# Reshaping a minibinder against the cyclin-dependent kinases regulatory subunit

We begin with a 92-residue minibinder that lays its strands across the strands and loops of its target, the eukaryotic cyclin-dependent kinases regulatory subunit. Every structure and every change in binding here comes from computation, not experiment.

Target sequence: MSRQPRLLSSSERARLEEFQEAIHYSTRYSDDTFEYRHVMLPKNMLKAIPRDYFNSETGTLRILLEEEWRGLGITQSLGWEHYETHAPEPHILLFKRNK

Starting design: QKLEKLSKADVIKLLKDLSKEEIEVEDVEDKGVVKVDISNFDSNIDKAELTHQTKNIANITIKDGGYSYLLAFRRQKDGSWKLVHAIRTKLQ

Modelled complex:
Amino acid sequence: MSRQPRLLSSSERARLEEFQEAIHYSTRYSDDTFEYRHVMLPKNMLKAIPRDYFNSETGTLRILLEEEWRGLGITQSLGWEHYETHAPEPHILLFKRNK
Amino acid sequence: QKLEKLSKADVIKLLKDLSKEEIEVEDVEDKGVVKVDISNFDSNIDKAELTHQTKNIANITIKDGGYSYLLAFRRQKDGSWKLVHAIRTKLQ
Repeated sequence: MSRQPRLLSSSERARLEEFQEAIHYSTRYSDDTFEYRHVMLPKNMLKAIPRDYFNSETGTLRILLEEEWRGLGITQSLGWEHYETHAPEPHILLFKRNK
Repeated sequence: QKLEKLSKADVIKLLKDLSKEEIEVEDVEDKGVVKVDISNFDSNIDKAELTHQTKNIANITIKDGGYSYLLAFRRQKDGSWKLVHAIRTKLQ
């Protein structure tokens, strides 16, 4: 059973709308099992993301459920999983998907 | 089996081996791929970090020239590591 997503309110979504076209999607790379992709949020976007989307100890985004990262405006096909945080650049999300 | 993480010395060696040629790097702020000469990183190579590692993928971050680079290496069957992805973004 997955935990319940923390969905954004309409006002929270409205604050994020200006950043959507600036979200950057890397090309993919793979190992024998998974495809991988990085998604990079504009740095100013982090200021608009609710604080409960972050791990306060590391300052990075916590691992987000699909409904949560789609709610931020990240658009990608089915099967991608946010699997790891990237502490040096907290605006970078690491995704993997089964091949 | 416990995952054996790359040491700092291992990270430095991977980057020095890359410095023998240009690499292709995705540029977040620009519209595509640029060629980067990693040998220019020599003054910052000791500050490179292993930021994530699985059994088969190692992510190394280095900051240089106003950019942060994220380099992804894939473990080969012989135990060596090969660069398979590189991306940079402006520091700000």

In the middle of the interface, the binder's Leu70 rests against the target's His38 and His86. The binder's Ile57, Ala72, Val84 and His85 gather around target Tyr29, while its Glu26 and His85 hydrogen-bond to target Thr27. Binder Arg74 forms a salt bridge with target Asp32.

We compare each mutant with the best design so far, which we call the reference. Substitutions are always in the binder.

## 1. Lys63Arg

Lys63Arg is predicted to improve binding. On strand 4, the lysine only grazes target Glu89, whereas arginine forms a salt bridge with it, plausibly because its longer side chain reaches the carboxylate more easily. Elsewhere, binder Leu91 gains a backbone hydrogen bond to target Lys43. This mutant becomes the reference.

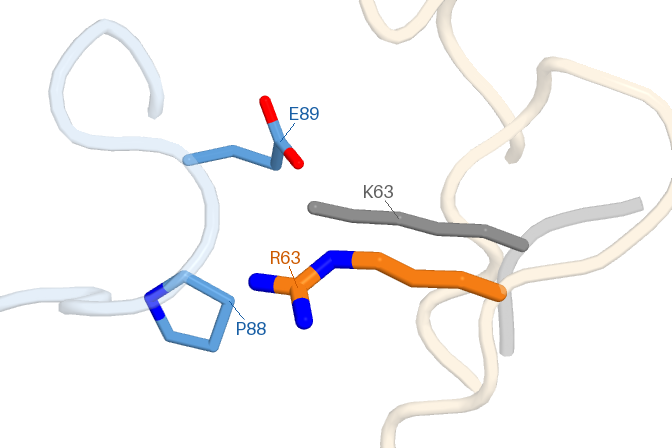
Lys63Arg, with the old side chain in gray, the new one in orange, and target Pro88 and Glu89 in blue. These views use one predicted model apiece and draw its polar contacts as dashes; the description keeps to bonds found in a majority of the models.

## 2. Thr89Leu

With Thr89Leu, predicted binding is essentially unchanged. Leucine on strand 6 settles against the target's His91 and Ile92, which threonine hardly reaches. The extra packing brings no evident benefit, so we keep threonine.

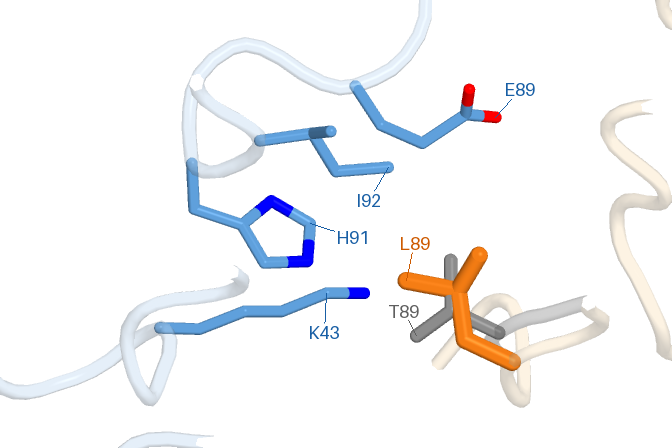
Thr89Leu beside target His91 and Ile92.

## 3. Leu70Ser/His85Ser

The pair Leu70Ser/His85Ser is predicted to impair binding severely. On strand 5, Ser70 retains little of leucine's contact with target His38 and His86. On strand 6, Ser85 still meets target Tyr29 but loses the hydrogen bond to target Thr27. The bond from binder Leu91 to target Lys43 also disappears. This mutant alone cannot tell us which substitution costs more.

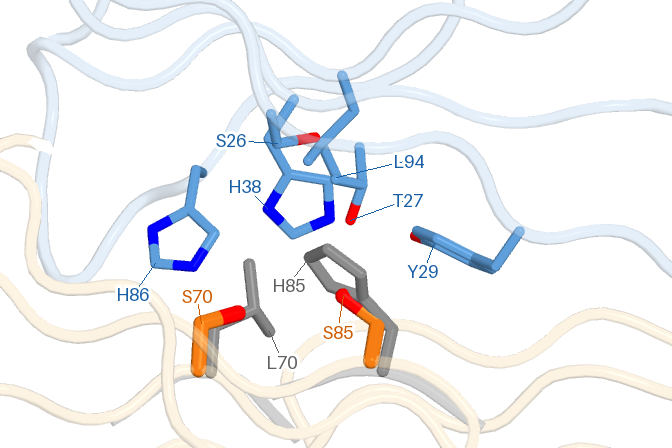
Leu70Ser/His85Ser with target Thr27, Tyr29, His38 and His86.

## 4. His85Ser

On its own, His85Ser is predicted to impair binding. Serine again keeps contact with target Tyr29 but appears too short to bond to target Thr27, and a new hydrogen bond from binder Thr89 to target His91 does not make up the difference. The loss is smaller than with the pair, which suggests that Leu70Ser does harm of its own.

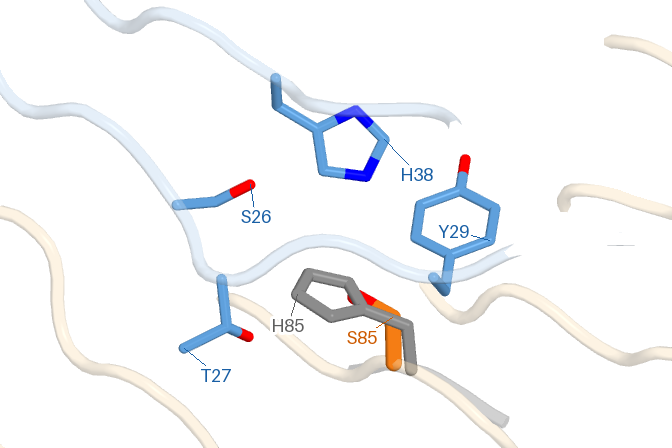
His85Ser near target Thr27 and Tyr29.

## 5. Ala72Ser/Arg74Lys

Next comes Ala72Ser/Arg74Lys, which is predicted to improve binding. Both positions lie on strand 5. Ser72 preserves alanine's packing against target Tyr29 and adds a hydrogen bond to it. Lys74 gives up arginine's contacts with target Ser30, but keeps the packing against target Asp31 and the salt bridge to target Asp32.

A small hydroxyl group beside a tyrosine is an appealing explanation, though we cannot divide the credit. Both substitutions enter the reference.

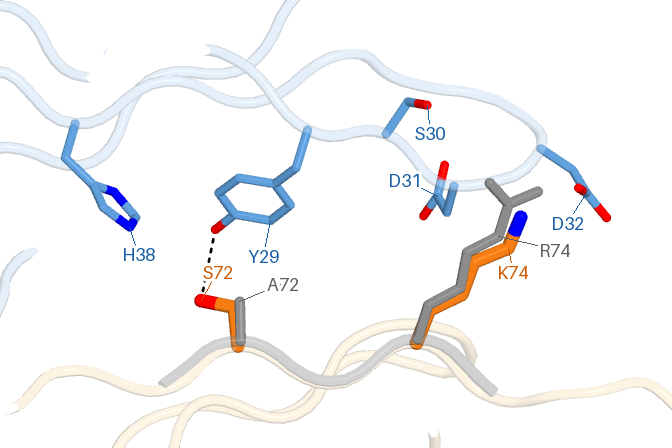
Ala72Ser/Arg74Lys alongside target Tyr29, Ser30, Asp31 and Asp32.

## 6. Thr51Ser

Thr51Ser is predicted to impair binding. From strand 3, threonine touches both His86 and Pro88 of the target, while serine holds only the proline. The two side chains differ by a methyl group, so that small piece of nonpolar surface probably helps fill the space against this loop. Threonine stays.

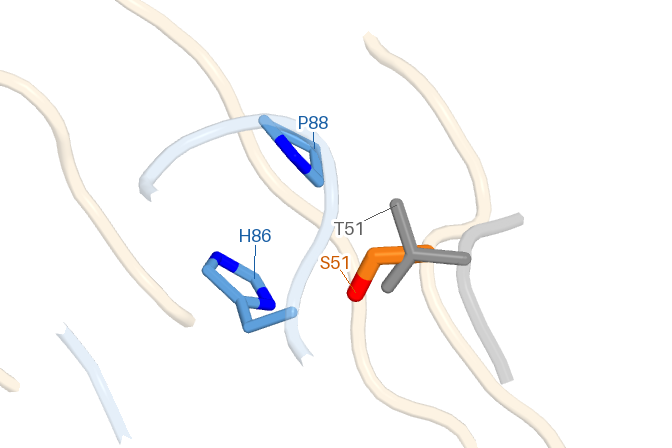
Thr51Ser facing target His86 and Pro88.

## 7. Ser72Gln

The substitution Ser72Gln is predicted to impair binding sharply. Serine packs against target Tyr29 and hydrogen-bonds to it, but with glutamine the binder cannot be placed reliably, so we have no new contacts to read. Since both alanine and serine fit here, the likely problem is a lack of room.

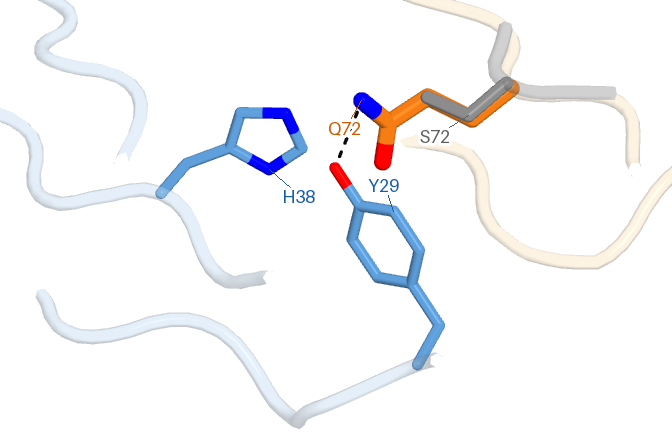
Ser72Gln with target Tyr29 and His38.

## 8. Leu70Tyr/Thr89Ile

Together, Leu70Tyr/Thr89Ile are predicted to impair binding greatly. In the reference, Leu70 lies against target His38 and His86, and Thr89 merely brushes target Glu89, His91 and Ile92. The mutant yields no trustworthy arrangement of the complex. A bulky tyrosine might crowd the histidines, but we cannot exclude a part for the isoleucine.

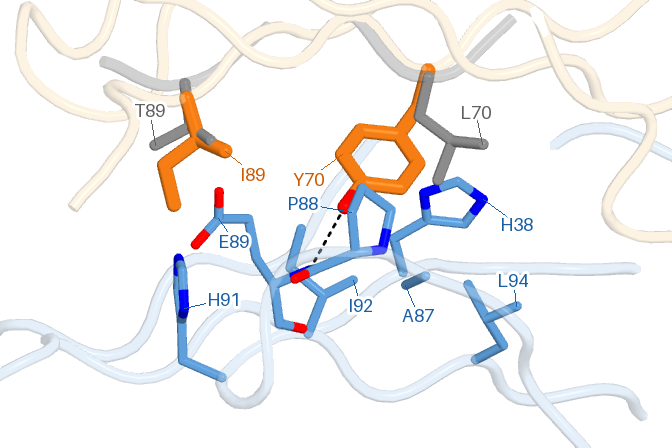
Leu70Tyr/Thr89Ile among target His38, Glu89, His91 and Ile92.

## 9. Gln92Lys

Gln92Lys leaves predicted binding about where it is. This is the binder's C-terminal residue, and either side chain makes only glancing contact with target Lys43, perhaps too little for the added charge to matter. The reference keeps glutamine.

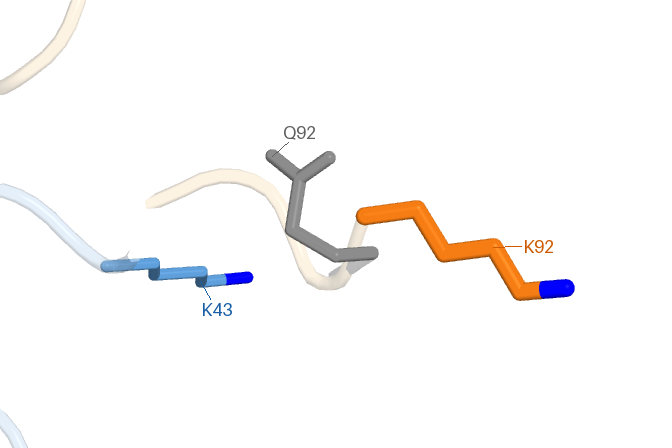
Gln92Lys next to target Lys43.

## 10. Val33Phe/Ile87Leu

The combination Val33Phe/Ile87Leu is predicted to improve binding. On strand 2, Val33 has no lasting contact with the target, whereas the larger phenylalanine reaches target Thr27. On strand 6, Leu87 keeps isoleucine's contact with target Met40 and also meets target His38, perhaps because it branches farther from the backbone. Either gain in packing could be responsible, and we carry both substitutions forward.

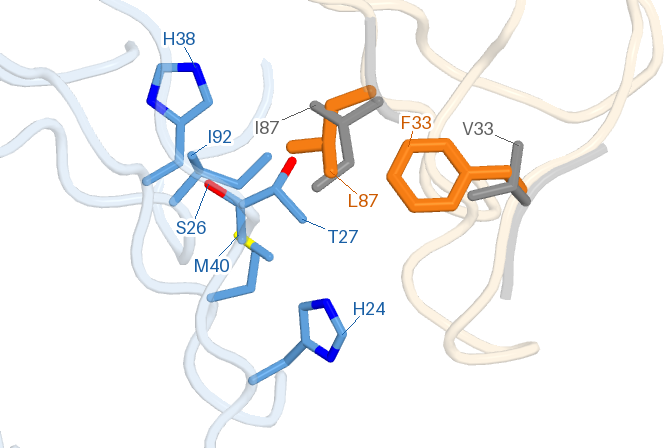
Val33Phe/Ile87Leu with target Thr27, His38 and Met40.

## 11. Glu26Arg/Leu70Phe

Glu26Arg/Leu70Phe is predicted to impair binding heavily. In the reference, Glu26 on strand 1 hydrogen-bonds to the target's His24 and Thr27, including the threonine's backbone, while Leu70 sits against target His38 and His86. No dependable model of the mutant complex emerges. Arginine cannot accept hydrogen bonds as glutamate does, and phenylalanine needs more space than leucine, so both are suspects.

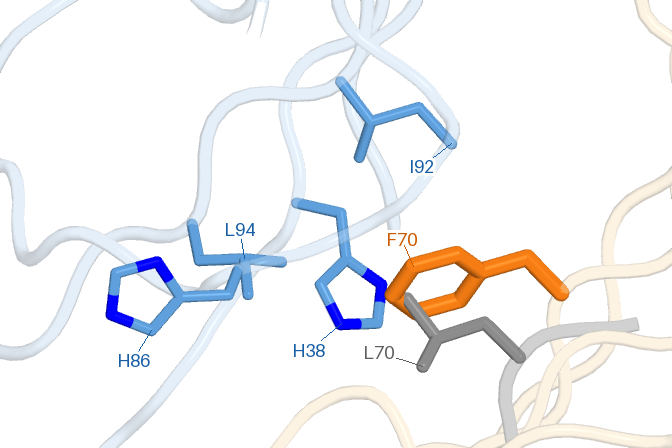
The Leu70Phe substitution of this pair, with target His38, His86, Ile92 and Leu94.

## 12. Arg63Tyr/Leu70Ile

Now take Arg63Tyr/Leu70Ile, which is predicted to impair binding by a wide margin. Tyr63 loses arginine's salt bridge to target Glu89 and its hydrogen bond to the backbone of target Pro88. Ile70 stays on target His86 but trades target His38 for Ile92.

The changes spread further. Binder Thr61 and Ser68 lose their packing against target Pro88 and Glu89, respectively, and binder Ser72 loses its bond to target Tyr29, although binder His52 picks up target Leu94. This suggests a shift across the interface, which either substitution could start.

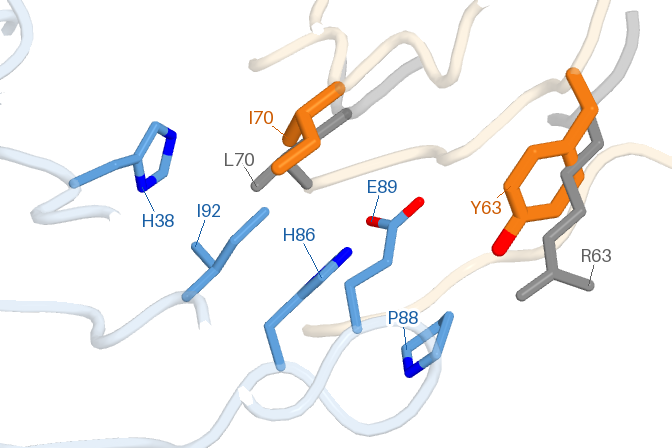
Arg63Tyr/Leu70Ile near target His38, His86, Pro88, Glu89 and Ile92.

## 13. Ser68Thr/Leu70Pro

Made together, Ser68Thr/Leu70Pro are predicted to impair binding drastically. Ser68 normally hydrogen-bonds to target Glu89, a short way along strand 5 from where Leu70 meets the target's histidines. The mutant's position on the target is too uncertain to interpret. Proline lacks the backbone NH used in strand pairing and may distort the sheet, though its effect is not isolated here.

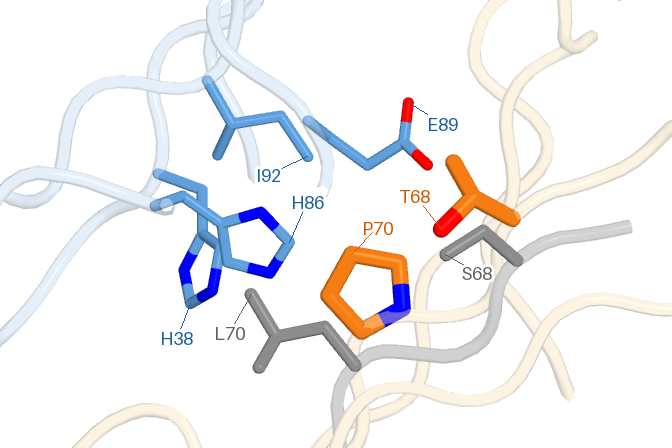
Ser68Thr/Leu70Pro with target His38, His86 and Glu89.

## 14. Lys31Leu/His85Tyr

Lys31Leu/His85Tyr is predicted to impair binding strongly. In the reference, Lys31 on strand 2 leans on target His24, and His85 links target Thr27 and Tyr29. The mutant has no convincing bound arrangement, so contacts cannot explain the result. Tyrosine may be too large to reproduce histidine's hydrogen bond, but losing the lysine could also matter.

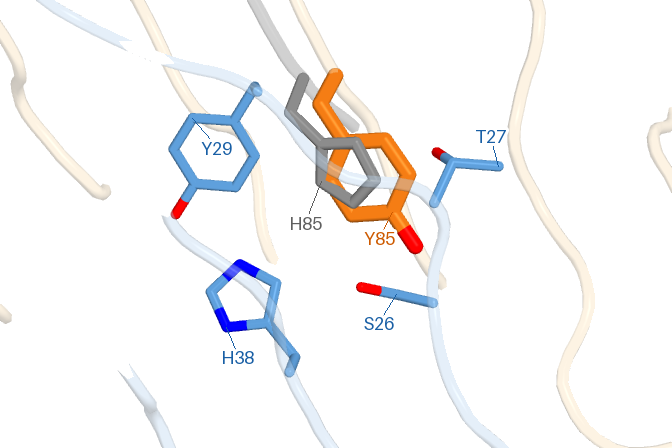
The His85Tyr substitution of this pair, beside target Thr27 and Tyr29.

## 15. Leu70Phe

By itself, Leu70Phe is predicted to impair binding severely. The ring keeps leucine's contacts with target His38 and His86 and adds target Ile92 and Leu94. Meanwhile, binder Thr89 gains target Met40, and binder Leu87 loses target His38.

Touching more of the target is evidently not enough. The contacts do not readily explain so large a loss, but a rigid ring may disturb the fit of its neighbors. We also learn that this substitution needs no help from Glu26Arg to do serious damage.

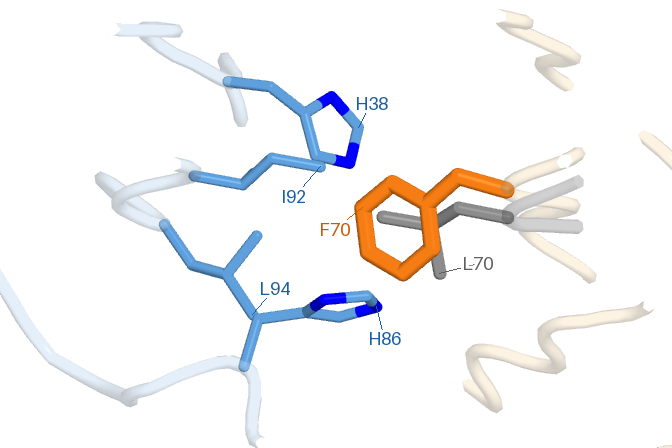
Leu70Phe among target His38, His86, Ile92 and Leu94.

## 16. Ile57Leu/Leu87Ile

The exchange Ile57Leu/Leu87Ile is predicted to impair binding greatly. On strand 4, Ile57 spans the target's Tyr29, Asp31 and Tyr36, of which leucine keeps only Tyr36. Returning position 87 to isoleucine retains target Met40 but gives up target His38. Both substitutions swap isomers, so side-chain shape seems to matter at one or both sites. The reference stands.

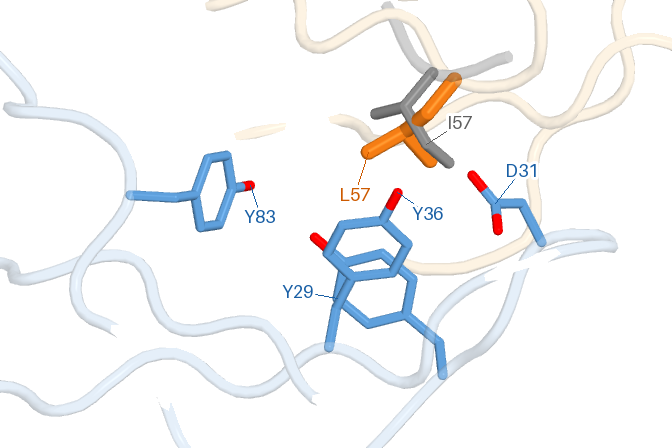
The Ile57Leu substitution of this pair, with target Tyr29, Asp31 and Tyr36.

## What this target wants from a binder

The best design is mutant 10, carrying Val33Phe/Lys63Arg/Ala72Ser/Arg74Lys/Ile87Leu. Together, these substitutions are predicted to improve binding greatly over the start, and the interface is modelled with confidence.

Final design: QKLEKLSKADVIKLLKDLSKEEIEVEDVEDKGFVKVDISNFDSNIDKAELTHQTKNIANITIRDGGYSYLLSFKRQKDGSWKLVHALRTKLQ

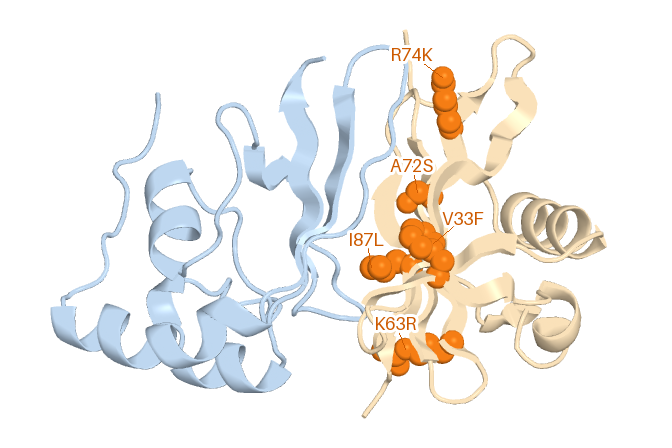
The whole final complex, with the target in pale blue, the binder in pale orange, and side chains that differ from the start as orange spheres.

At the center, the predictions favor leucine at binder position 70, against target His38 and His86. Every mutant that replaces it fares far worse, although only phenylalanine is tested alone. Around target Thr27 and Tyr29, they favor histidine at binder position 85 and a small residue at 72. Along the target's His86 to Glu89 loop, they favor the binder's Thr51 for packing and Arg63 for a salt bridge.

With support only from paired substitutions, the predictions also favor the binder's Glu26 as a hydrogen-bond acceptor, its Lys74 opposite target Asp32, and its Phe33, Ile57 and Leu87 for nonpolar packing. The single substitutions at binder positions 89 and 92 make little difference.

What the predictions advise against is trimming the binder's Thr51 or His85 to serine, lengthening its Ser72 to glutamine, or putting an aromatic ring in place of its Leu70, even when that ring touches more of the target.